# Designing a minibinder for thiosulfate sulfurtransferase

The target is thiosulfate sulfurtransferase from Flavobacteriaceae.

Target sequence: MKSSSRILVFCSLLLIACQSQQQGTIKKIDKKTIKTDVIGAEVQLIDVRTPEEFQIGHIDKAVNFNIMDSIMFSKQIITLDKNRPVYLYCRRGNRSNKAAGILSDNGFKIVYDYSGGYDDWSIQN

Starting binder: MVKFDDGIELPIHLPKFTEEEAEKLREEIIREAKEQGLELKYLEINLVRRKSDGKPYAQIFIVIRRKGKPSYFQVFIFEDGRVTVYSLRRR

Predicted starting complex, target first:
Amino acid sequence: MKSSSRILVFCSLLLIACQSQQQGTIKKIDKKTIKTDVIGAEVQLIDVRTPEEFQIGHIDKAVNFNIMDSIMFSKQIITLDKNRPVYLYCRRGNRSNKAAGILSDNGFKIVYDYSGGYDDWSIQN
Amino acid sequence: MVKFDDGIELPIHLPKFTEEEAEKLREEIIREAKEQGLELKYLEINLVRRKSDGKPYAQIFIVIRRKGKPSYFQVFIFEDGRVTVYSLRRR
Repeated sequence: MKSSSRILVFCSLLLIACQSQQQGTIKKIDKKTIKTDVIGAEVQLIDVRTPEEFQIGHIDKAVNFNIMDSIMFSKQIITLDKNRPVYLYCRRGNRSNKAAGILSDNGFKIVYDYSGGYDDWSIQN
Repeated sequence: MVKFDDGIELPIHLPKFTEEEAEKLREEIIREAKEQGLELKYLEINLVRRKSDGKPYAQIFIVIRRKGKPSYFQVFIFEDGRVTVYSLRRR
């Protein structure tokens, strides 16, 4: 009787739920995309720089989730809607790249990383 | 009282950057939200020292609703008493 082996093989395909470990698309975006899709829009725009950097200047209505405070950052991302896009930026892309990985690991489906960051935003207009 | 969008007003006042004063502020915000009939969905008060100069500040996250979709507010309180408010609205 070999019926059990056929069922087990099909059950292994159903473990494709492990695709949820590939949860979240991380896409690098540019200044033009911020201008067209983010400015003035009601989106989840997160500045992962320090509060000091944020206070000197930031993009549009960004909210500041300081990634250097890892405990607080982890609490704050829970308040976001994981089924809606999150737009991340930092100063030059290092910190936002790390933040994007953390969000992807925490079930966020779409993460946009403005990797040019605030330096690109503030000098290229 | 600090004014937020949608006519929401909350008692944002922190005379000292201590956990005792932060807890008092937390209780005042919760009480005022109830008195105004607001649904307070999230409240976090974080006392932080700025790495560049060691100065204290408070960072407050508030998710609250009068009606419709909830509003996200981030509030900073600085050592000189200045309060700044930022909002993130979701659709």

All structures and binding effects here are computed predictions, and experiments might show otherwise.

## The sheet facing target Pro51, Val63 and Met72

How does the starting binder respond to isoleucine in place of Tyr42 and phenylalanine in place of Leu88?

Prediction: Predicted affinity decreases. Binder Tyr42 originally rests against target Thr79, and Leu88 against target Val63. The variant cannot be placed reliably on the target, and neither mutation can be blamed alone.

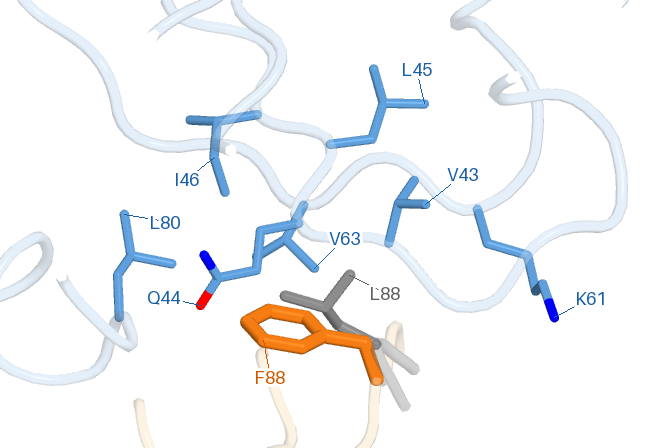
Phenylalanine (orange) in place of binder Leu88 (gray), with target residues including Gln44 and Val63 in blue. Throughout, dashed lines are the polar contacts of just the one model drawn; the discussion ignores those that don't recur across predictions.

What follows from valine in place of binder Phe76?

Prediction: Predicted affinity falls. The ring on strand 5 lies against target Pro51, Phe54 and Asn64. Valine is probably too small to cover this patch, though there is no dependable model of its contacts.

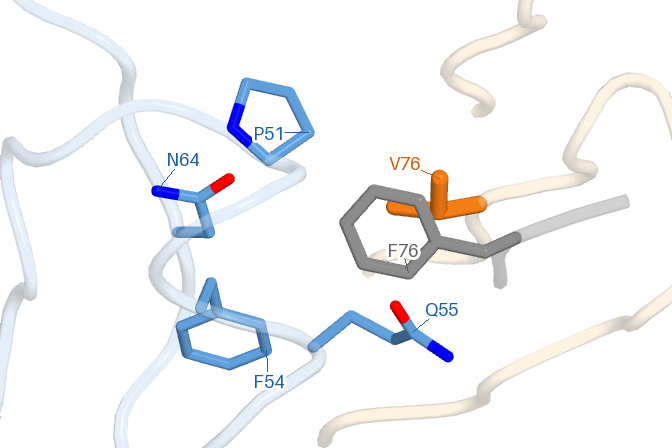
Valine in place of binder Phe76, with target Pro51, Phe54, Gln55 and Asn64.

What if the binder has lysine in place of Asn46 and leucine in place of Tyr72?

Prediction: Predicted affinity increases greatly, making this variant the baseline for further mutations. Lys46, on strand 3, keeps asparagine's contact with target Met72 and adds a salt bridge to target Asp69. Tyr72 lay against target Thr79, whereas Leu72 only grazes that area, and binder Gln59 loses its hydrogen bond to the backbone of target Asn64. The salt bridge is a plausible cause, but the mutations are not separated here.

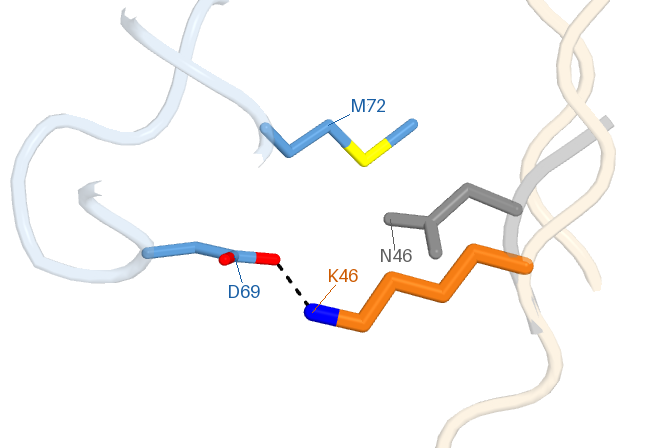
Lysine in place of binder Asn46, with target Asp69 and Met72.

How does valine in place of binder Gln74 compare?

Prediction: Predicted affinity decreases. Glutamine, on strand 5, contacts target Val63 and Asn64 and hydrogen-bonds to the latter's backbone. Valine keeps only the Val63 contact, suggesting that glutamine's reach and polar tip matter.

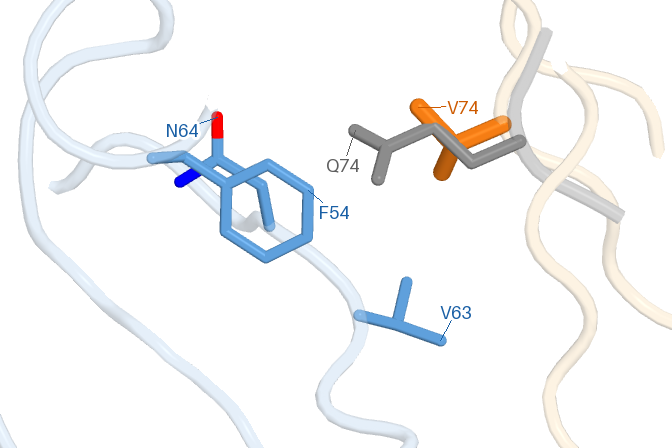
Valine in place of binder Gln74, with target Phe54, Val63 and Asn64.

What do histidine in place of Gln59 and proline in place of Leu88 do to the binder?

Prediction: They bring a large decrease in predicted affinity. In the baseline, Gln59 skims target Pro51, while Leu88 sits against target Gln44 and Val63. No reliable complex emerges. Proline lacks a backbone amide hydrogen and may disrupt strand 6, although histidine could contribute.

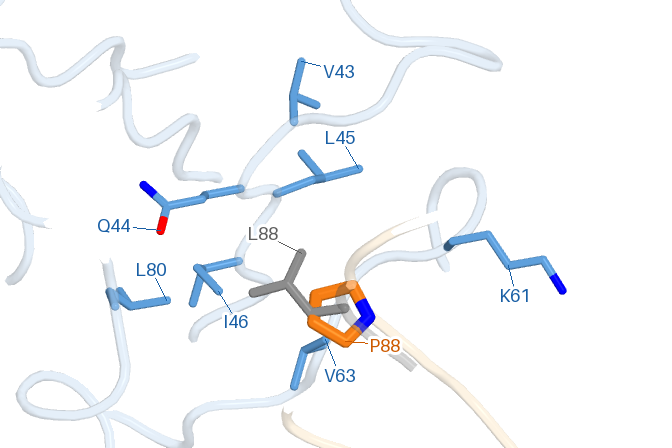
Proline in place of binder Leu88, with target residues including Gln44 and Val63.

## The flanks at target Gln55 and Lys75

What happens with serine in place of binder Glu44 and tyrosine in place of Phe78?

Prediction: Predicted affinity is about the same, so the baseline stays. Here Glu44 only brushes target Met72 and Lys75, so serine may have little to lose. Tyrosine meets target Gln55 as phenylalanine does.

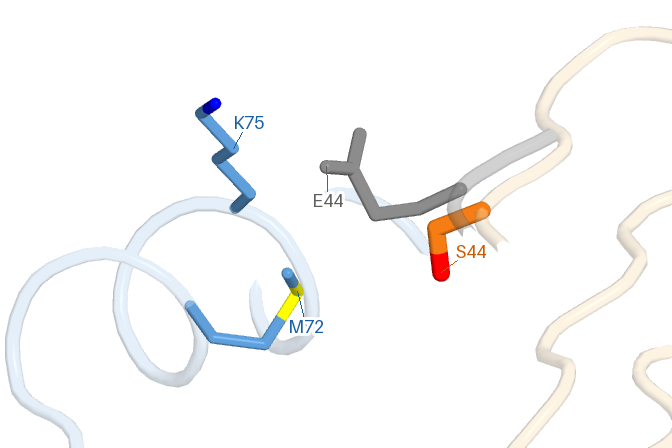
Serine in place of binder Glu44, with target Met72 and Lys75.

How does the binder fare with arginine in place of Tyr42 and proline in place of Phe78?

Prediction: Predicted affinity drops sharply. The original rings contact target Lys75 and Thr79 (Tyr42) and target Gln55 (Phe78), while the variant's placement is uncertain. Arginine might repel Lys75, proline might distort strand 5, or both.

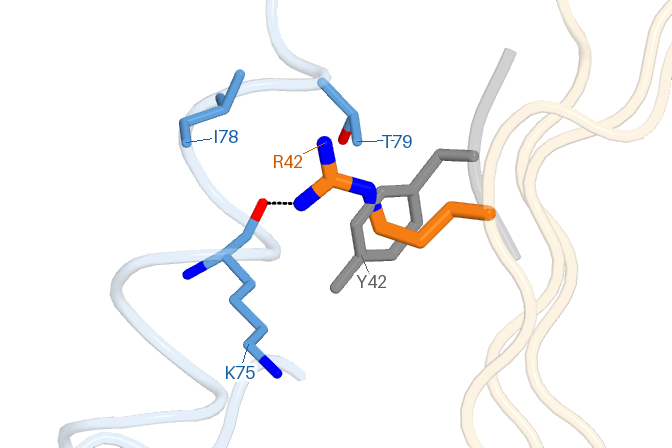
Arginine in place of binder Tyr42, with target Lys75, Ile78 and Thr79.

What about histidine in place of binder Phe78?

Prediction: Predicted affinity holds roughly steady, and phenylalanine is retained. Contact with target Gln55 becomes marginal, and binder Tyr86 loses its hydrogen bond to that residue. Small contacts elsewhere may compensate, or Gln55 may contribute little.

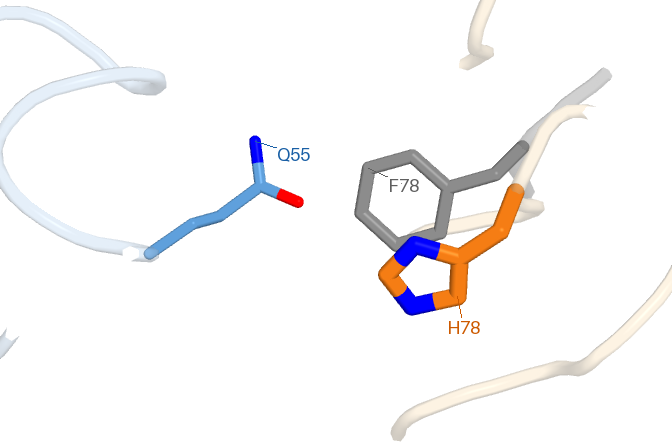
Histidine in place of binder Phe78, with target Gln55.

## Strand 3 along target Asp69 to Thr79

What is the effect of glycine in place of binder Lys46?

Prediction: Predicted affinity decreases. The salt bridge to target Asp69 disappears, and little contact with target Met72 remains. This single mutation supports a role for lysine, although glycine may also loosen the strand.

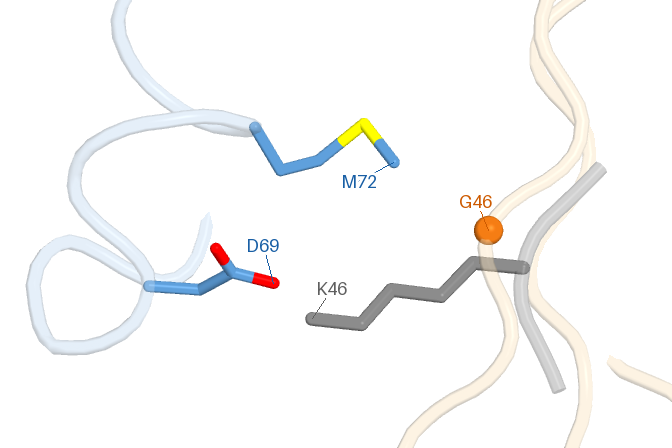
Glycine in place of binder Lys46, with target Asp69 and Met72.

What does methionine in place of binder Tyr42 do?

Prediction: Predicted affinity increases, and Met42 joins the baseline. Tyrosine lay against target Lys75 and Thr79. Methionine keeps the Thr79 contact, while binder Glu44 now settles against Lys75. The slimmer, flexible chain may give its neighbor room.

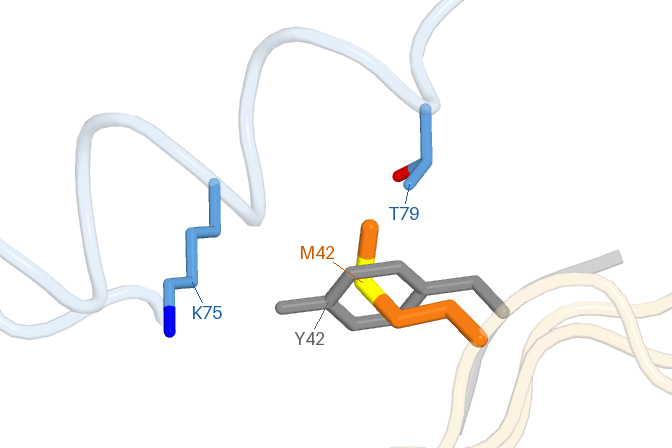
Methionine in place of binder Tyr42, with target Lys75 and Thr79.

## The middle of the sheet and its neighbors

What results from leucine in place of binder Phe4 and glutamate in place of Gln59?

Prediction: Predicted affinity rises, and both mutations carry forward. Gln59 scarcely reached target Pro51, whereas Glu59 accepts a hydrogen bond from target Gln76. Neither residue at binder position 4 contacts the target consistently, so Glu59 is the likelier contributor, though an effect through the fold remains possible.

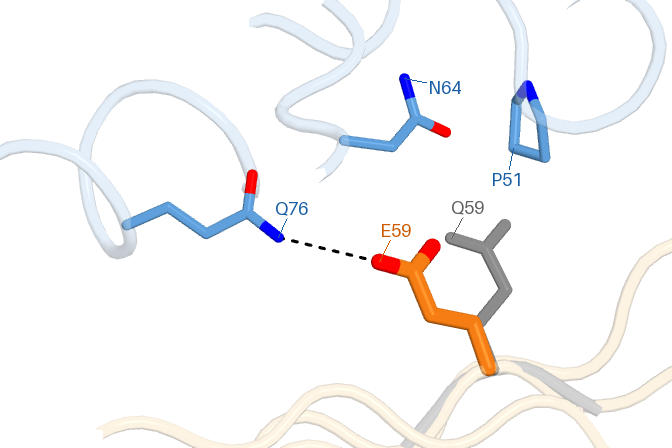
Glutamate in place of binder Gln59, with target Pro51, Asn64 and Gln76.

How does this baseline respond to tyrosine in place of Met42?

Prediction: Predicted affinity decreases. Methionine here contacts target Lys75 and Thr79, but tyrosine keeps only Lys75, and binder Glu44 no longer nestles against that lysine. Methionine is thus preferred in two backgrounds.

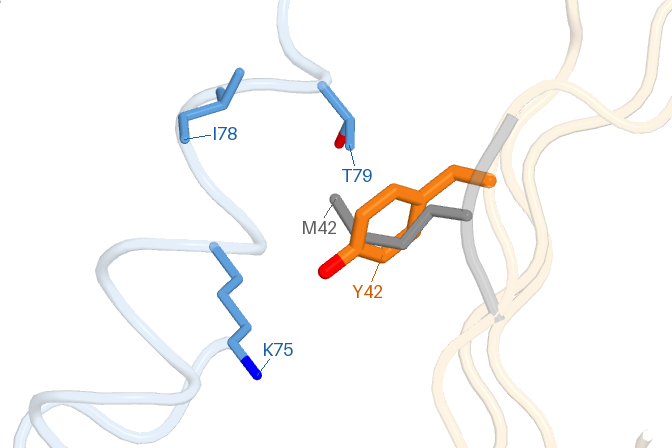
Tyrosine in place of binder Met42, with target Lys75, Ile78 and Thr79.

What if the binder carries threonine in place of Arg50 and histidine in place of Phe61?

Prediction: Predicted affinity decreases steeply. Thr50 gives up most of arginine's contact with target Glu52. Phe61, on strand 4, covers target Phe65, Gln76 and Thr79, whereas histidine contacts target Met72 and hydrogen-bonds to Gln76. The new bond apparently cannot offset the combined losses.

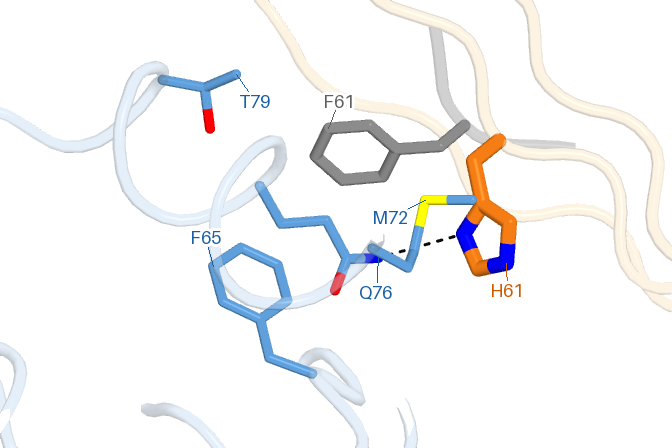
Histidine in place of binder Phe61, with target Phe65, Met72, Gln76 and Thr79.

What comes of isoleucine in place of binder Tyr57 and arginine in place of Gln74?

Prediction: A large decrease in predicted affinity follows. Tyr57 lies on target Pro51 and Glu52 and hydrogen-bonds to Glu52, while isoleucine makes no lasting contact. Arg74 preserves the contact with target Val63 and the backbone bond to target Asn64. This points toward the lost tyrosine without clearing arginine.

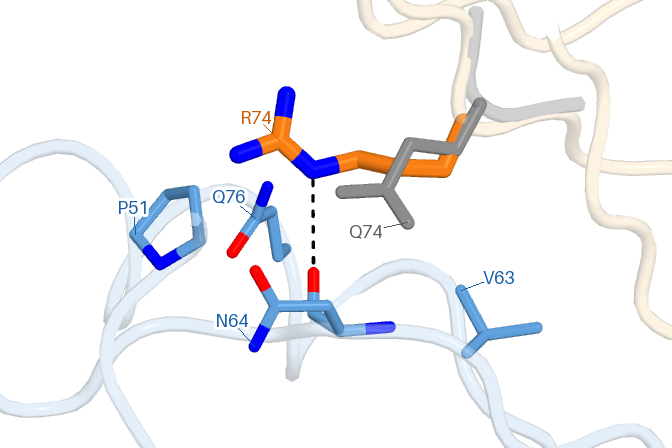
Arginine in place of binder Gln74, with target Pro51, Val63, Asn64 and Gln76.

How does tyrosine in place of binder Lys46 fare?

Prediction: Predicted affinity falls far below the baseline. Tyrosine still meets target Met72 but cannot form the salt bridge to target Asp69. Taken with glycine, this suggests that bulk cannot substitute for positive charge here.

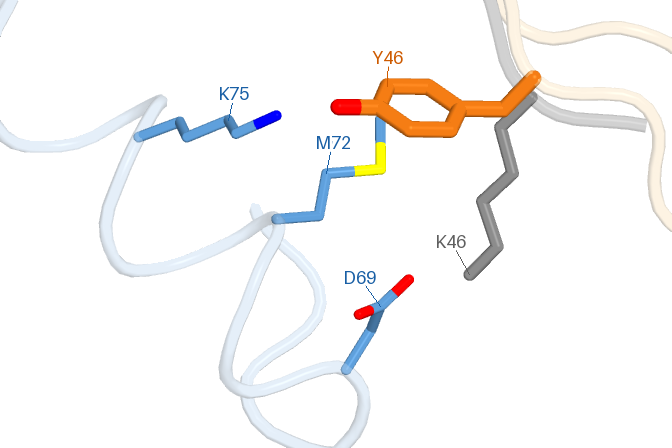
Tyrosine in place of binder Lys46, with target Asp69, Met72 and Lys75.

What happens with arginine in place of binder Lys51 and threonine in place of Phe61?

Prediction: Predicted affinity decreases greatly. Either loop residue at position 51 only grazes target Glu52. Thr61 hydrogen-bonds to target Gln76 but loses the ring's packing against target Phe65, Gln76 and Thr79, the more probable cause.

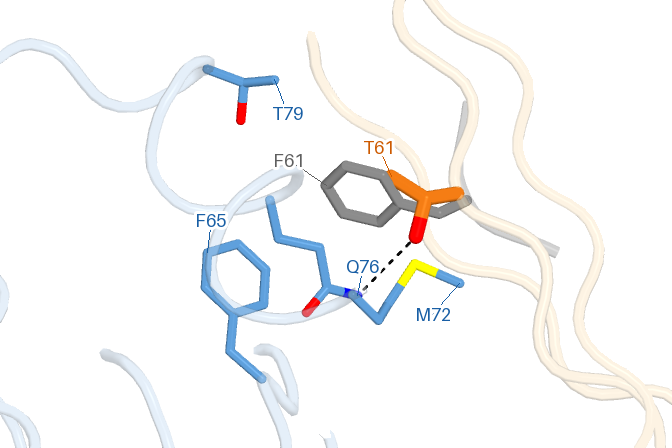
Threonine in place of binder Phe61, with target Phe65, Met72, Gln76 and Thr79.

What about isoleucine in place of both binder Glu59 and Phe61?

Prediction: Predicted affinity is essentially unchanged, and the baseline stands. Ile59 trades the hydrogen bond to target Gln76 for contact with target Pro51, while Ile61 keeps only the Gln76 contact. Nonpolar character may suffice at position 61, or Ile59 may compensate for a loss there.

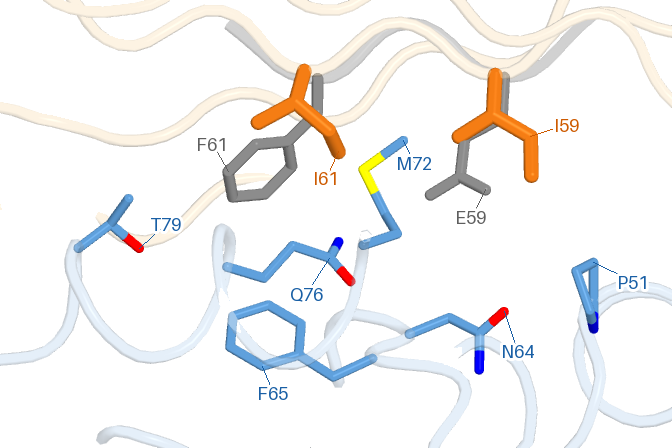
Isoleucine in place of binder Glu59 and Phe61, with target residues including Pro51, Phe65 and Gln76.

## The whole interface

The best design has leucine in place of Phe4 and Tyr72, methionine in place of Tyr42, lysine in place of Asn46 and glutamate in place of Gln59. Its predicted affinity is far above that of the starting binder, and its interface is modelled with confidence.

Final binder: MVKLDDGIELPIHLPKFTEEEAEKLREEIIREAKEQGLELKMLEIKLVRRKSDGKPYAEIFIVIRRKGKPSLFQVFIFEDGRVTVYSLRRR

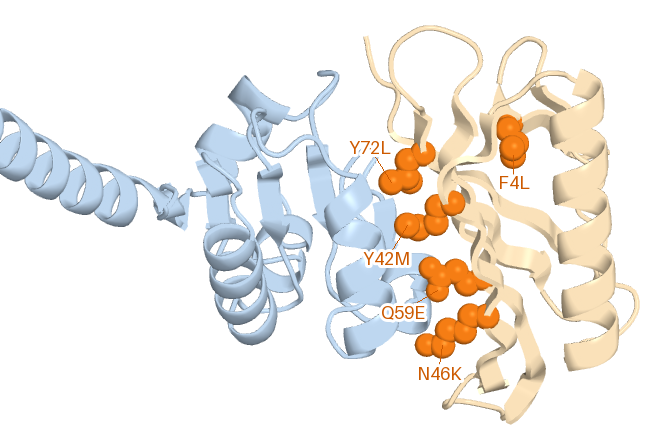
The final complex, with the target pale blue, the binder pale orange and side chains that differ from the start as orange spheres.

The predictions favor a sheet that combines nonpolar packing with well-placed polar groups. On binder strand 3, they favor lysine at 46 to pair with target Asp69, and methionine over tyrosine at 42, beside target Lys75 and Thr79. Binder Phe76 supplies a broad ring for target Pro51 and Phe54, and binder Gln74 reaches the backbone of target Asn64.

Paired mutations suggest, less firmly, keeping binder Tyr57 against target Glu52 and a nonpolar residue at binder position 61, either phenylalanine alongside Glu59 or isoleucine alongside Ile59. Binder position 78 tolerates other aromatic rings.

The predictions disfavor giving up the binder's charge at 46 or shortening 74 or 76 to valine. Variants with a polar residue at 61 or proline within a contacting strand also fare poorly, though each carries a second mutation.